A tryptophan on a helix, with an isoleucine and a tyrosine close by, marked the site examined on an AraC family transcriptional regulator from a Bacteroidales bacterium. The binder was an antibody Fv. All structures and outcomes here were computed, and none was measured.

Target sequence: MSQLIKQNTGKSVNEWIEDYVMLEAKALLKSTNMTIQQISDEMNFPSQSFFGKYFKRVKGISPREFKKT

Starting Fv: VH: EVQLVESGPALVKPTQTLTLTCSFSGFSVSSSDVAISWIRQPPGKALEWLALILELSGSDYITYSSSLKTRLTISKDTSKSQVVLTMTNMDPVDTATYYCARIQGYGGPEKIPIRLWGRGTLVTVSS VL: QPVLTQPPSASGTPGQRVTISCSGSSSNSGRYSVSWYQQVPGTAPKLLIYGNSNRPSGVPDRFSGSKSATSASLAISGLQSEDEADYYCAALYFGITIVEVFGGGTKLTVL

Predicted structure:
């Protein structure tokens, strides 16, 4: 048994990172004039398509839709 | 218990591509609570981070050292419990011990990050 | 580019308390927690402290860590000859992308 898995509750390192990635993506979408492609590139996603699918999976709507809300 | 073992060639010629494999047991790289990174250390010098891979909601999230980004590719094979790093255009200055490490932790910021290191593998780049 | 700065060396005599600092830029210091690693020459680094101040099982309680807004510190009390090693601080940096940062390392000599 891992020394840490049974002794810890709350968010994993991956969940913390995802919360931050989504916070950053939402901020760039709402607070800058960057295109979706530029945001994807700056955040090191492999493609705009990948970023769009990822964002929609986590947030429930596309980056383009989110920017308009 | 978690075990990580690096494997790959001990000797590489300049310009060749290095392929390193991190093999592990006791956890899955598809787990939302696990991230794998690669770090190297030239003889007598400091630790240098190379790359990070983890899964976020079913997708791979990958980052690289900015200075080495164009030479590095990291991927995972969850069926084999392995992470693979490739580094192109090797040069004698890339001679180093290469480590993989598991980053993990749960709870608040006081409980992350934890890095559990593999044993390392020495790669010498020489004619 | 985030940087964690450590003194290149530190020293002490057996029984003394030694501290090793790890400083980040002020813009980055509040965004991550620090871990500390001991590396005996010729071996892989070993986790000493995670999450700024937590000791994993098997690490003696004479090792302790702390963090302020701009720096982190590793303290070794009751210094022993086997503590002679290199010590590294490290963190995840939360910028536009998530990267890892290592300090340059501190060589601890036990006199």
């Amino acid at each position: 048994m891992s020394q840490l898995i049974k002794q810890n509750t709350g968010k994993s390192v991956n969940e913390w990172i995802e919360d931050y990635v989504m916070l950053e993506a939402k901020a760039l979408l709402k607070s800058t004039n960057m295109t979706i492609q530029q945001i994807s590139d700056e955040m090191n996603f492999p493609s705009q398509s990948f970023f769009g699918k990822y964002f929609k999976r986590v947030k429930g709507i596309s980056p383009r839709e989110f920017k308009k809300t | 218990e978690v075990q990580l073992v690096e494997s790959g060639p001990a000797l590489v010629k300049p310009t060749q591509t290095l392929t390193l494999t991190c093999s592990f047991s006791g956890f899955s790289v598809s787990s939302s609570d696990v991230a794998i990174s690669w770090i190297r250390q030239p003889p007598g010098k400091a630790l240098e981070w190379l790359a990070l891979i983890l899964e976020l909601s079913g997708s791979d999230y990958i980052t690289y050292s900015s200075s080495l980004k164009t030479r590095l590719t990291i991927s995972k094979d969850t069926s084999k419990s392995q992470v693979v790093l490739t580094m192109t255009n090797m040069d004698p200055v890339d001679t180093a011990t290469y480590y993989c490490a598991r980053i993990q932790g749960y709870g608040g910021p006081e409980k992350i990050p934890i890095r559990l290191w593999g044993r390392g593998t020495l790669v010498t780049v020489s004619s | 580019q985030p940087v964690l700065t450590q003194p290149p060396s530190a020293s002490g005599t057996p029984g003394q308390r030694v501290t090793i600092s790890c400083s980040g830029s002020s813009s980055n210091s509040g965004r991550y927690s620090v871990s500390w690693y001991q590396q005996v020459p010729g071996t892989a680094p070993k986790l000493l402290i995670y999450g700024n101040s937590n000791r994993p099982s098997g690490v003696p309680d004479r090792f302790s860590g702390s963090k302020s807004a701009t720096s982190a510190s590793l303290a070794i009390s009751g210094l022993q000859s086997e503590d002679e090693a290199d010590y590294y601080c490290a963190a995840l940096y939360f910028g536009i992308t998530i990267v890892e940062v290592f300090g340059g390392g501190t060589k601890l000599t036990v006199l």

Numbering runs sequentially along each chain. Binder residues are labelled VH or VL, and unlabelled residues belong to the target. Each design was compared with the parent sequence, the best one up to that point.

## Design 1: VH L54F, I103N

VH L54, in CDR-H2, lay against N14 and I17, while VH I103, in CDR-H3, grazed V13. The binder with both mutations was predicted to underperform the parent sequence by a wide margin. It could not be placed reliably on the target. A bulkier ring or the loss of a hydrophobic side chain may have been responsible.

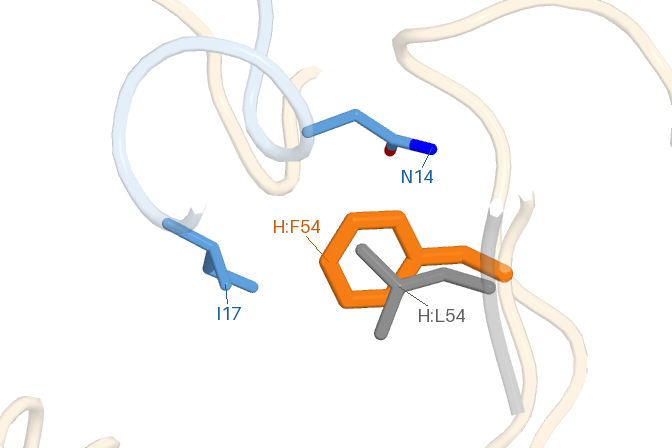
VH L54F is overlaid on the earlier pose near N14 and I17, with the old side chain gray, the new orange and target residues blue. Each close-up shows one of several predicted models, with close polar atoms joined by dashes; the description keeps to bonds found in a majority of the models.

## Design 2: VH L54W, R102H

VH L54 became tryptophan, and VH R102, which had no lasting target contact, became histidine. Following these mutations, the target was predicted to be bound far less well. No trustworthy pose emerged, though the indole may have been too large for the space beside N14 and I17.

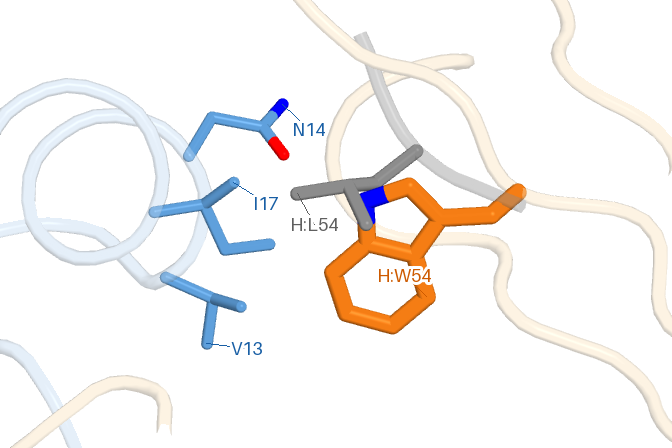
VH L54W is shown with V13, N14 and I17.

## Design 3: VH L54M, G105R

VH L54M accompanied a mutation of VH G105, whose backbone hydrogen-bonded to that of V13. Predicted affinity moved downward, and the binding mode was uncertain. Methionine is close to leucine in size, so crowding by arginine at this close backbone approach was a plausible, unproven cause.

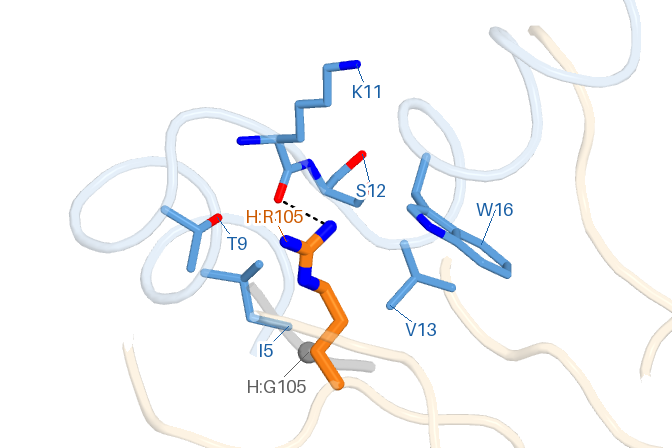
VH G105R is shown with I5, T9, K11, S12, V13 and W16.

## Design 4: VH L54F, S57A; VL S33Q, T97S

Besides VH L54, this design altered VH S57, which hydrogen-bonded to E18 and R57; VL S33, which had no stable contact; and VL T97, which rested on M43 and N44. Per the model, the set probably lowered affinity.

In a shifted pose, VH F54 retained only I17, VH A57 met Y54, VL Q33 reached W16 and VL S97 brushed E42. These contacts apparently did not repay the lost hydrogen bonds to S12, N14, E18 and R57.

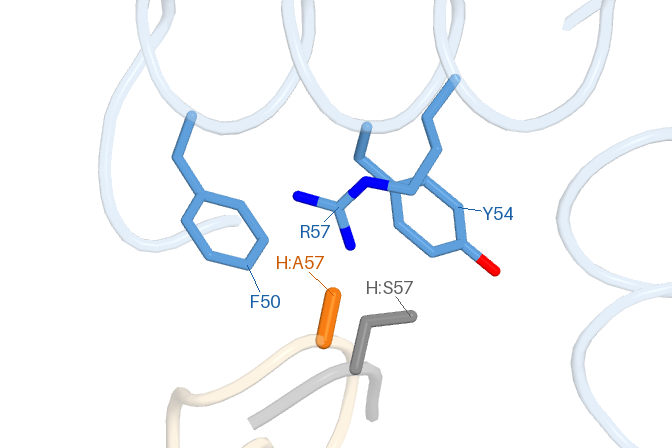
VH S57A is shown with F50, Y54 and R57, the old binder overlaid on the new pose.

## Design 5: VH Y61V, R102Y

VH Y61 contacted V21, whereas VH R102 held no target residue. The variant was predicted to bind much less tightly than the parent sequence. No dependable pose was found. Valine may have been too short to replace the ring, or the new tyrosine may have disturbed CDR-H3.

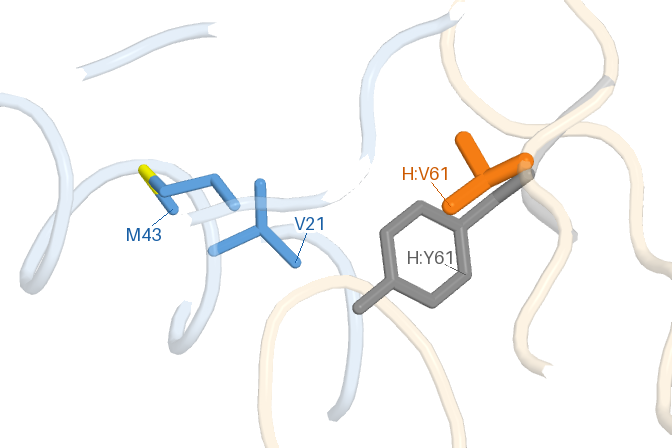
VH Y61V is overlaid on the earlier pose near V21 and M43.

## Design 6: VL I98V, V99I

In CDR-L3, VL I98 sat against I17 and Y20, and VL V99 made no regular contact. The binder with these mutations was predicted to outbind the parent sequence, and both were carried forward. VL V98 kept the same partners and VL I99 gained none, so the contacts did not explain the improvement.

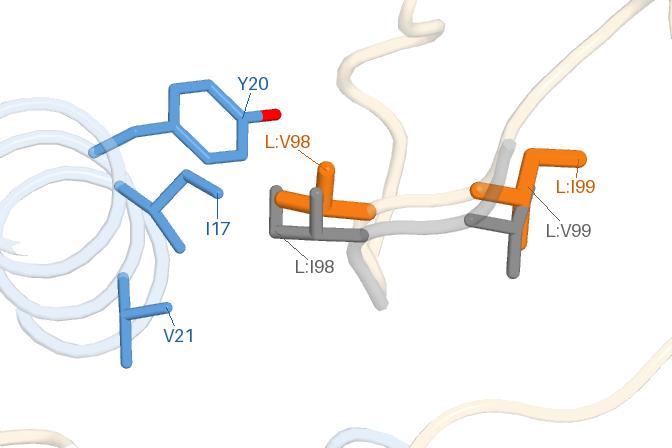
VL I98V and V99I are shown with I17, Y20 and V21.

## Design 7: VH S59I; VL P56A

VH S59 touched F50 and hydrogen-bonded to R57, while VL P56, in CDR-L2, did not engage the target. Following the mutations, the target was predicted to be bound better, and both were retained.

VH I59 gave up the hydrogen bond but nestled against F45, F50 and Y54. VL A56 remained unengaged, and VL F94 lost touch with W16. Covering the aromatic patch with a hydrophobic side chain was the likelier source of the gain, although it was not tested alone.

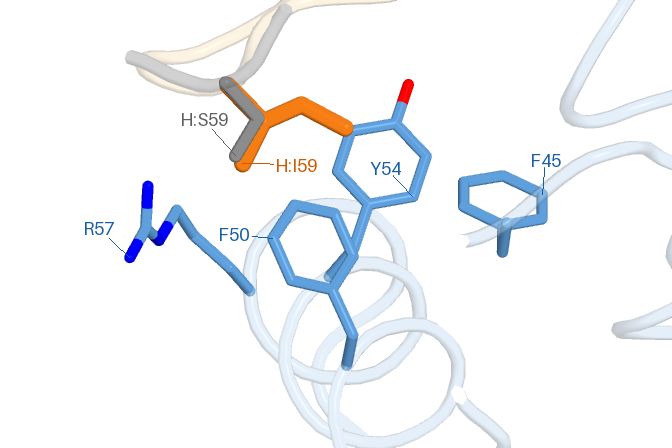
VH S59I is shown with F45, F50, Y54 and R57.

## Design 8: VH G105S; VL Y32R

VH G105 paired with the V13 backbone, and VL Y32, in CDR-L1, had no persistent contact. Under these mutations, computed affinity moved sharply downward. The pose was unresolved, as with arginine at VH 105, hinting that even a small side chain fitted poorly there. VL Y32R may also have contributed.

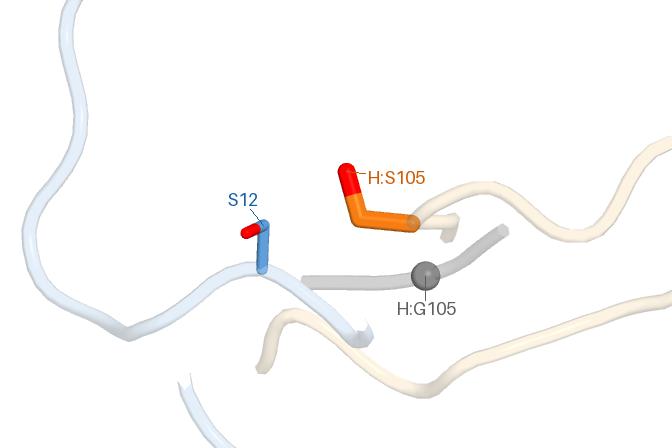
VH G105S is overlaid on the earlier pose near S12.

## Design 9: VH E55V, G108A

VH E55 hydrogen-bonded through its backbone to N14, and VH G108 skimmed W16. Per the model, the pair probably lowered affinity greatly. Both local contacts survived, but backbone hydrogen bonds from VH I62 to N44 and from VL F94 and G95 to Y20 disappeared. An indirect effect on loop shape seemed possible.

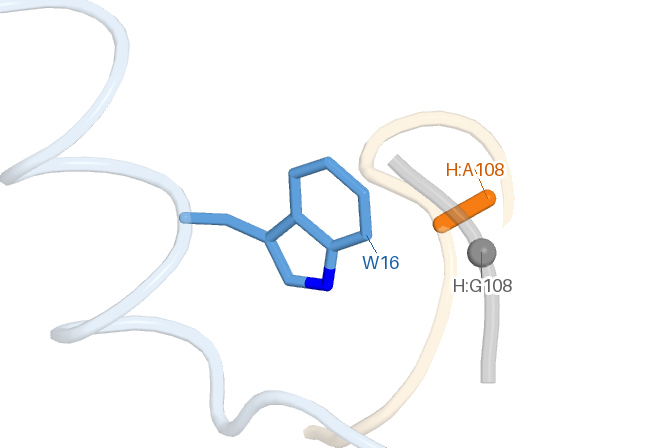
VH G108A is shown with W16.

## Design 10: VH D33E, I59L; VL F94Y, T97L

VH D33 lightly touched S12, V13 and N14, and VH I59 covered the aromatic patch. VL F94 contacted I17 and Y20, with a backbone hydrogen bond to the latter, and VL T97 met M43. The variant was predicted to bind more tightly and became the parent sequence.

VH E33 settled against N14, VH L59 against Y54 and R57, VL Y94 against W16 and Y20, and VL L97 against M43 and N44. VH Y61 gained a hydrogen bond to the M43 backbone, although several contacts with I17 lapsed. Longer side chains may have filled the interface better, but no single mutation could be credited.

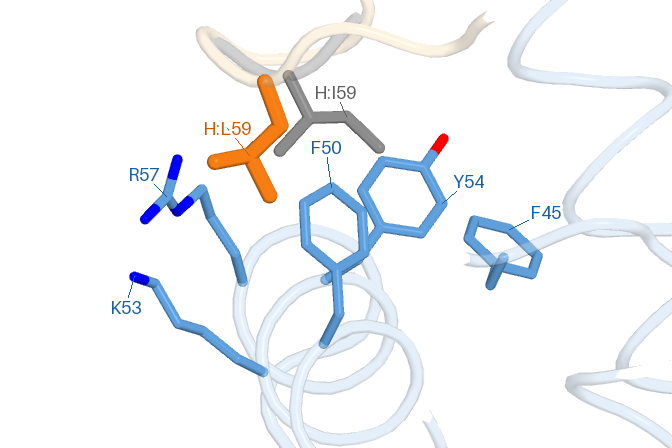
VH I59L is shown with F45, F50, K53, Y54 and R57.

## Design 11: VL Y94F, I96V

VL Y94 contacted W16 and Y20, and VL I96 spanned E24, E42 and M43. The binder with both mutations was predicted to underperform the parent sequence. VL F94 kept its partners and added a backbone hydrogen bond to Y20, but VL V96 reached only E42, and VH Y61 lost its bond to M43. Shortening the isoleucine may have loosened this edge of the interface.

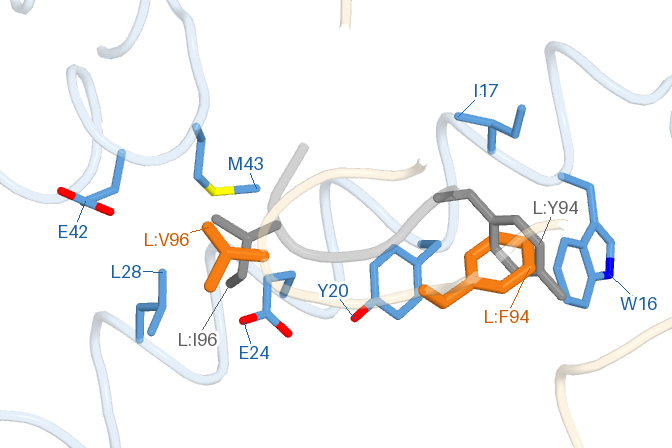
VL I96V and Y94F are shown with W16, I17, Y20, E24, L28, E42 and M43.

## Design 12: VH S57A, G58V, Y106D, G108S

VH S57 hydrogen-bonded to E18 and R57, VH G58 grazed R57, VH Y106 lay along K11 and S12, and VH G108 brushed W16. Following the mutations, the target was predicted to be bound far worse.

VH V58 pressed on R57, but VH A57 and S108 held nothing and VH D106 only skimmed I5. Backbone bonds to V13, M43 and N44 also vanished, suggesting that CDR-H2 and CDR-H3 had both lost anchorage.

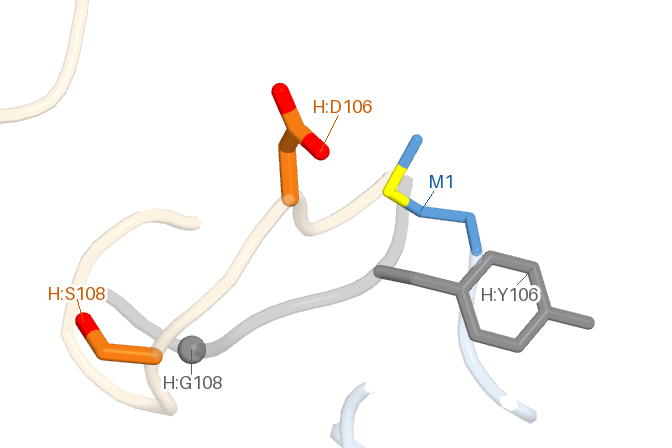
VH Y106D and G108S are shown with M1, the old binder overlaid on the new pose.

## Design 13: VH G105S; VL I96V

VH G105 bonded to the V13 backbone, and VL I96 contacted E24, E42 and M43. Under this combination, predicted affinity moved downward. The pose shifted: VH S105 merely grazed V13, VH G107 lost its backbone bond to K11, and VL V96 lost E24. Serine plausibly pushed CDR-H3 out of register, though the shorter valine may have shared the cost.

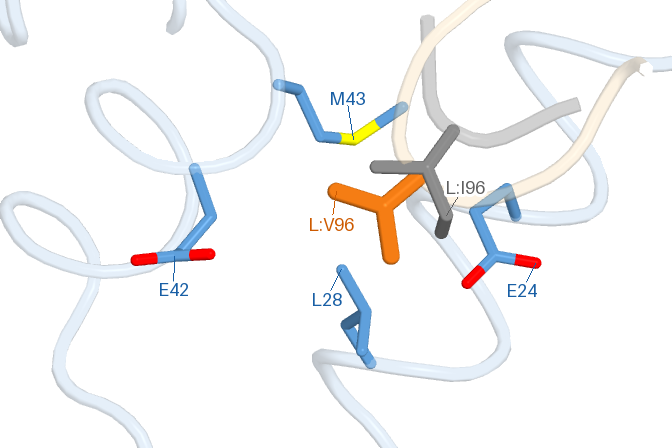
VL I96V is shown with E24, L28, E42 and M43.

## Design 14: VH L59I; VL Y94F

VH L59 rested on Y54 and R57, and VL Y94 on W16 and Y20. Per the model, restoring their earlier identities probably lowered affinity substantially. The binder shifted, and VL F94 added I17, but VH I59 kept only a faint contact with R57. Isoleucine had covered the aromatic patch in design 7, so its fit appeared to depend on the surrounding sequence.

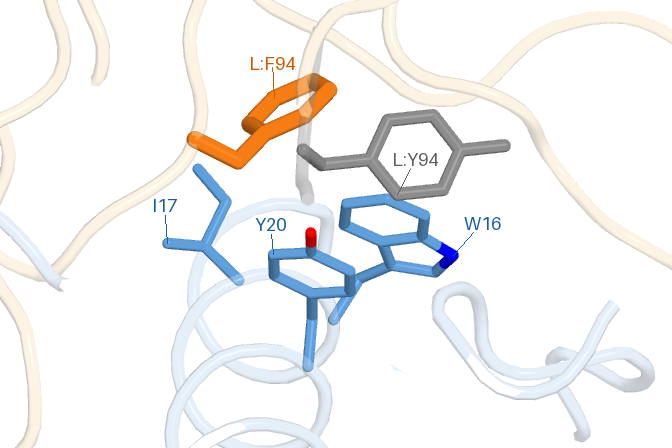
VL Y94F is shown with W16, I17 and Y20.

## Design 15: VH E55Q, G107L

Both original residues made backbone hydrogen bonds, VH E55 to N14 and VH G107 to K11. The variant was predicted to bind far less tightly. VH Q55 preserved its bond, whereas VH L107 traded its own for contacts with T9, K11 and W16. VH P109 and I112 came off W16, suggesting that leucine had displaced the loop.

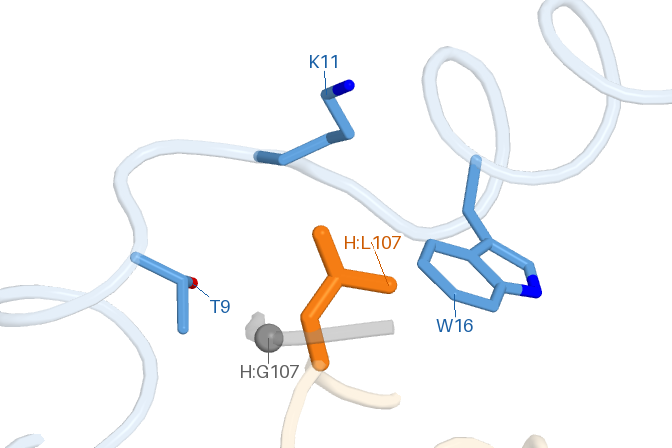
VH G107L is shown with T9, K11 and W16.

## Design 16: VH Y106G; VL G95N

VH Y106 lay along K11 and S12, and VL G95 just reached E24. The binder with these mutations was predicted to fall far short of the parent sequence. In an altered pose, VH G106 held nothing and VL N95 met Y20. As in design 12, removing the ring may have cost support along the target loop.

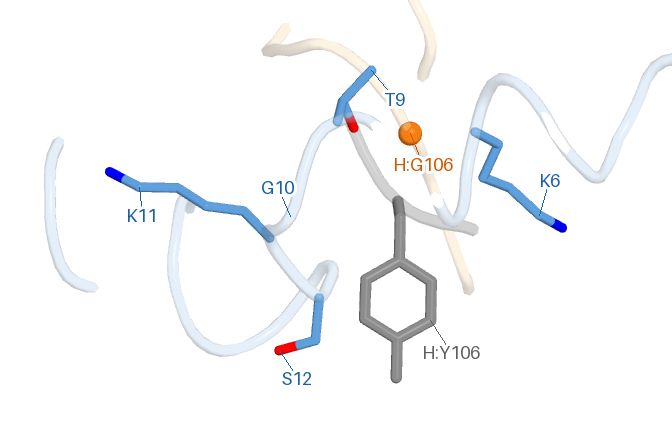
VH Y106G is shown with K6, T9, G10, K11 and S12.

## Design 17: VH E55L, P113F

VH E55 bonded to N14 through its backbone, while VH P113 had no consistent contact. Following the mutations, the target was predicted to be bound much more weakly. VH L55 kept the bond and VH F113 found no partner, but the pose moved and VH I112 left W16. Local contacts offered no explanation, although losing proline may have reshaped CDR-H3.

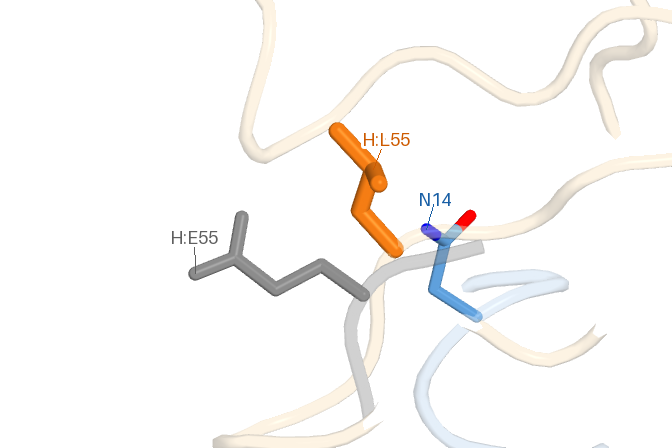
VH E55L is shown with N14.

## Design 18: VH L56R, G58P

VH L56 contacted N14, E18 and Y54, and VH G58 grazed R57. Under these mutations, computed affinity moved steeply downward. With the pose displaced, VH P58 met F50, VH R56 made only glancing contacts, and VH S57 lost its hydrogen bonds to E18 and R57. A charge beside the aromatic patch or a stiffened backbone could have disrupted the turn.

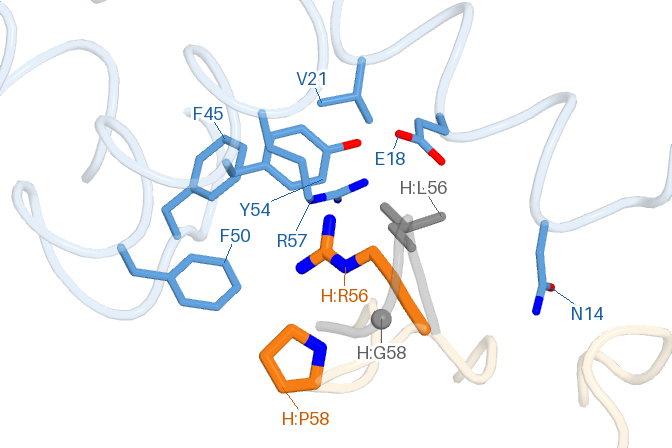
VH L56R and G58P are shown with N14, E18, V21, F45, F50, Y54 and R57.

## What the predictions favored

Design 10 was the best overall, with a confidently modelled interface and predicted binding far better than at the start. It carried VH D33E and S59L, and VL P56A, F94Y, T97L, I98V and V99I.

Final Fv: VH: EVQLVESGPALVKPTQTLTLTCSFSGFSVSSSEVAISWIRQPPGKALEWLALILELSGLDYITYSSSLKTRLTISKDTSKSQVVLTMTNMDPVDTATYYCARIQGYGGPEKIPIRLWGRGTLVTVSS VL: QPVLTQPPSASGTPGQRVTISCSGSSSNSGRYSVSWYQQVPGTAPKLLIYGNSNRASGVPDRFSGSKSATSASLAISGLQSEDEADYYCAALYYGILVIEVFGGGTKLTVL

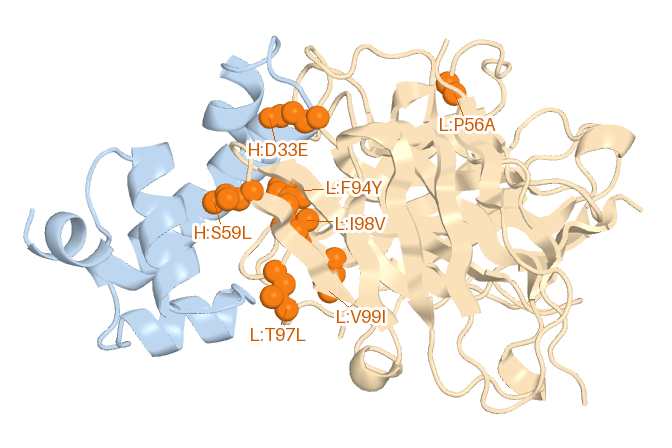
The final complex is shown with the target pale blue, the binder pale orange and side chains differing from the start as orange spheres.

Mutations always came in groups, so these preferences were inferences. The predictions favored nonpolar cover for the target helices: VH L54 and VL V98 on I17, VH L56 and L59 on Y54, VH P109 and I112 on W16, and VL Y94 across W16 and Y20. Around M43 they favored large aliphatic residues, VL I96 and L97.

The favored polar anchors were the VH S57 hydroxyl at E18, the VH Y61 hydroxyl at the M43 backbone, and binder backbone bonds to K11, V13, N14 and N44. VL R31 also formed a salt bridge with E24. The target loop around K11 appeared best served by VH G105 and G107 flanking an aromatic VH Y106.

The predictions argued against aromatic bulk at VH 54, side chains on those glycines, loss of the rings at VH 61 and 106, shortening VL I96, and replacing VH E55 or the VH L56, S57 and G58 turn.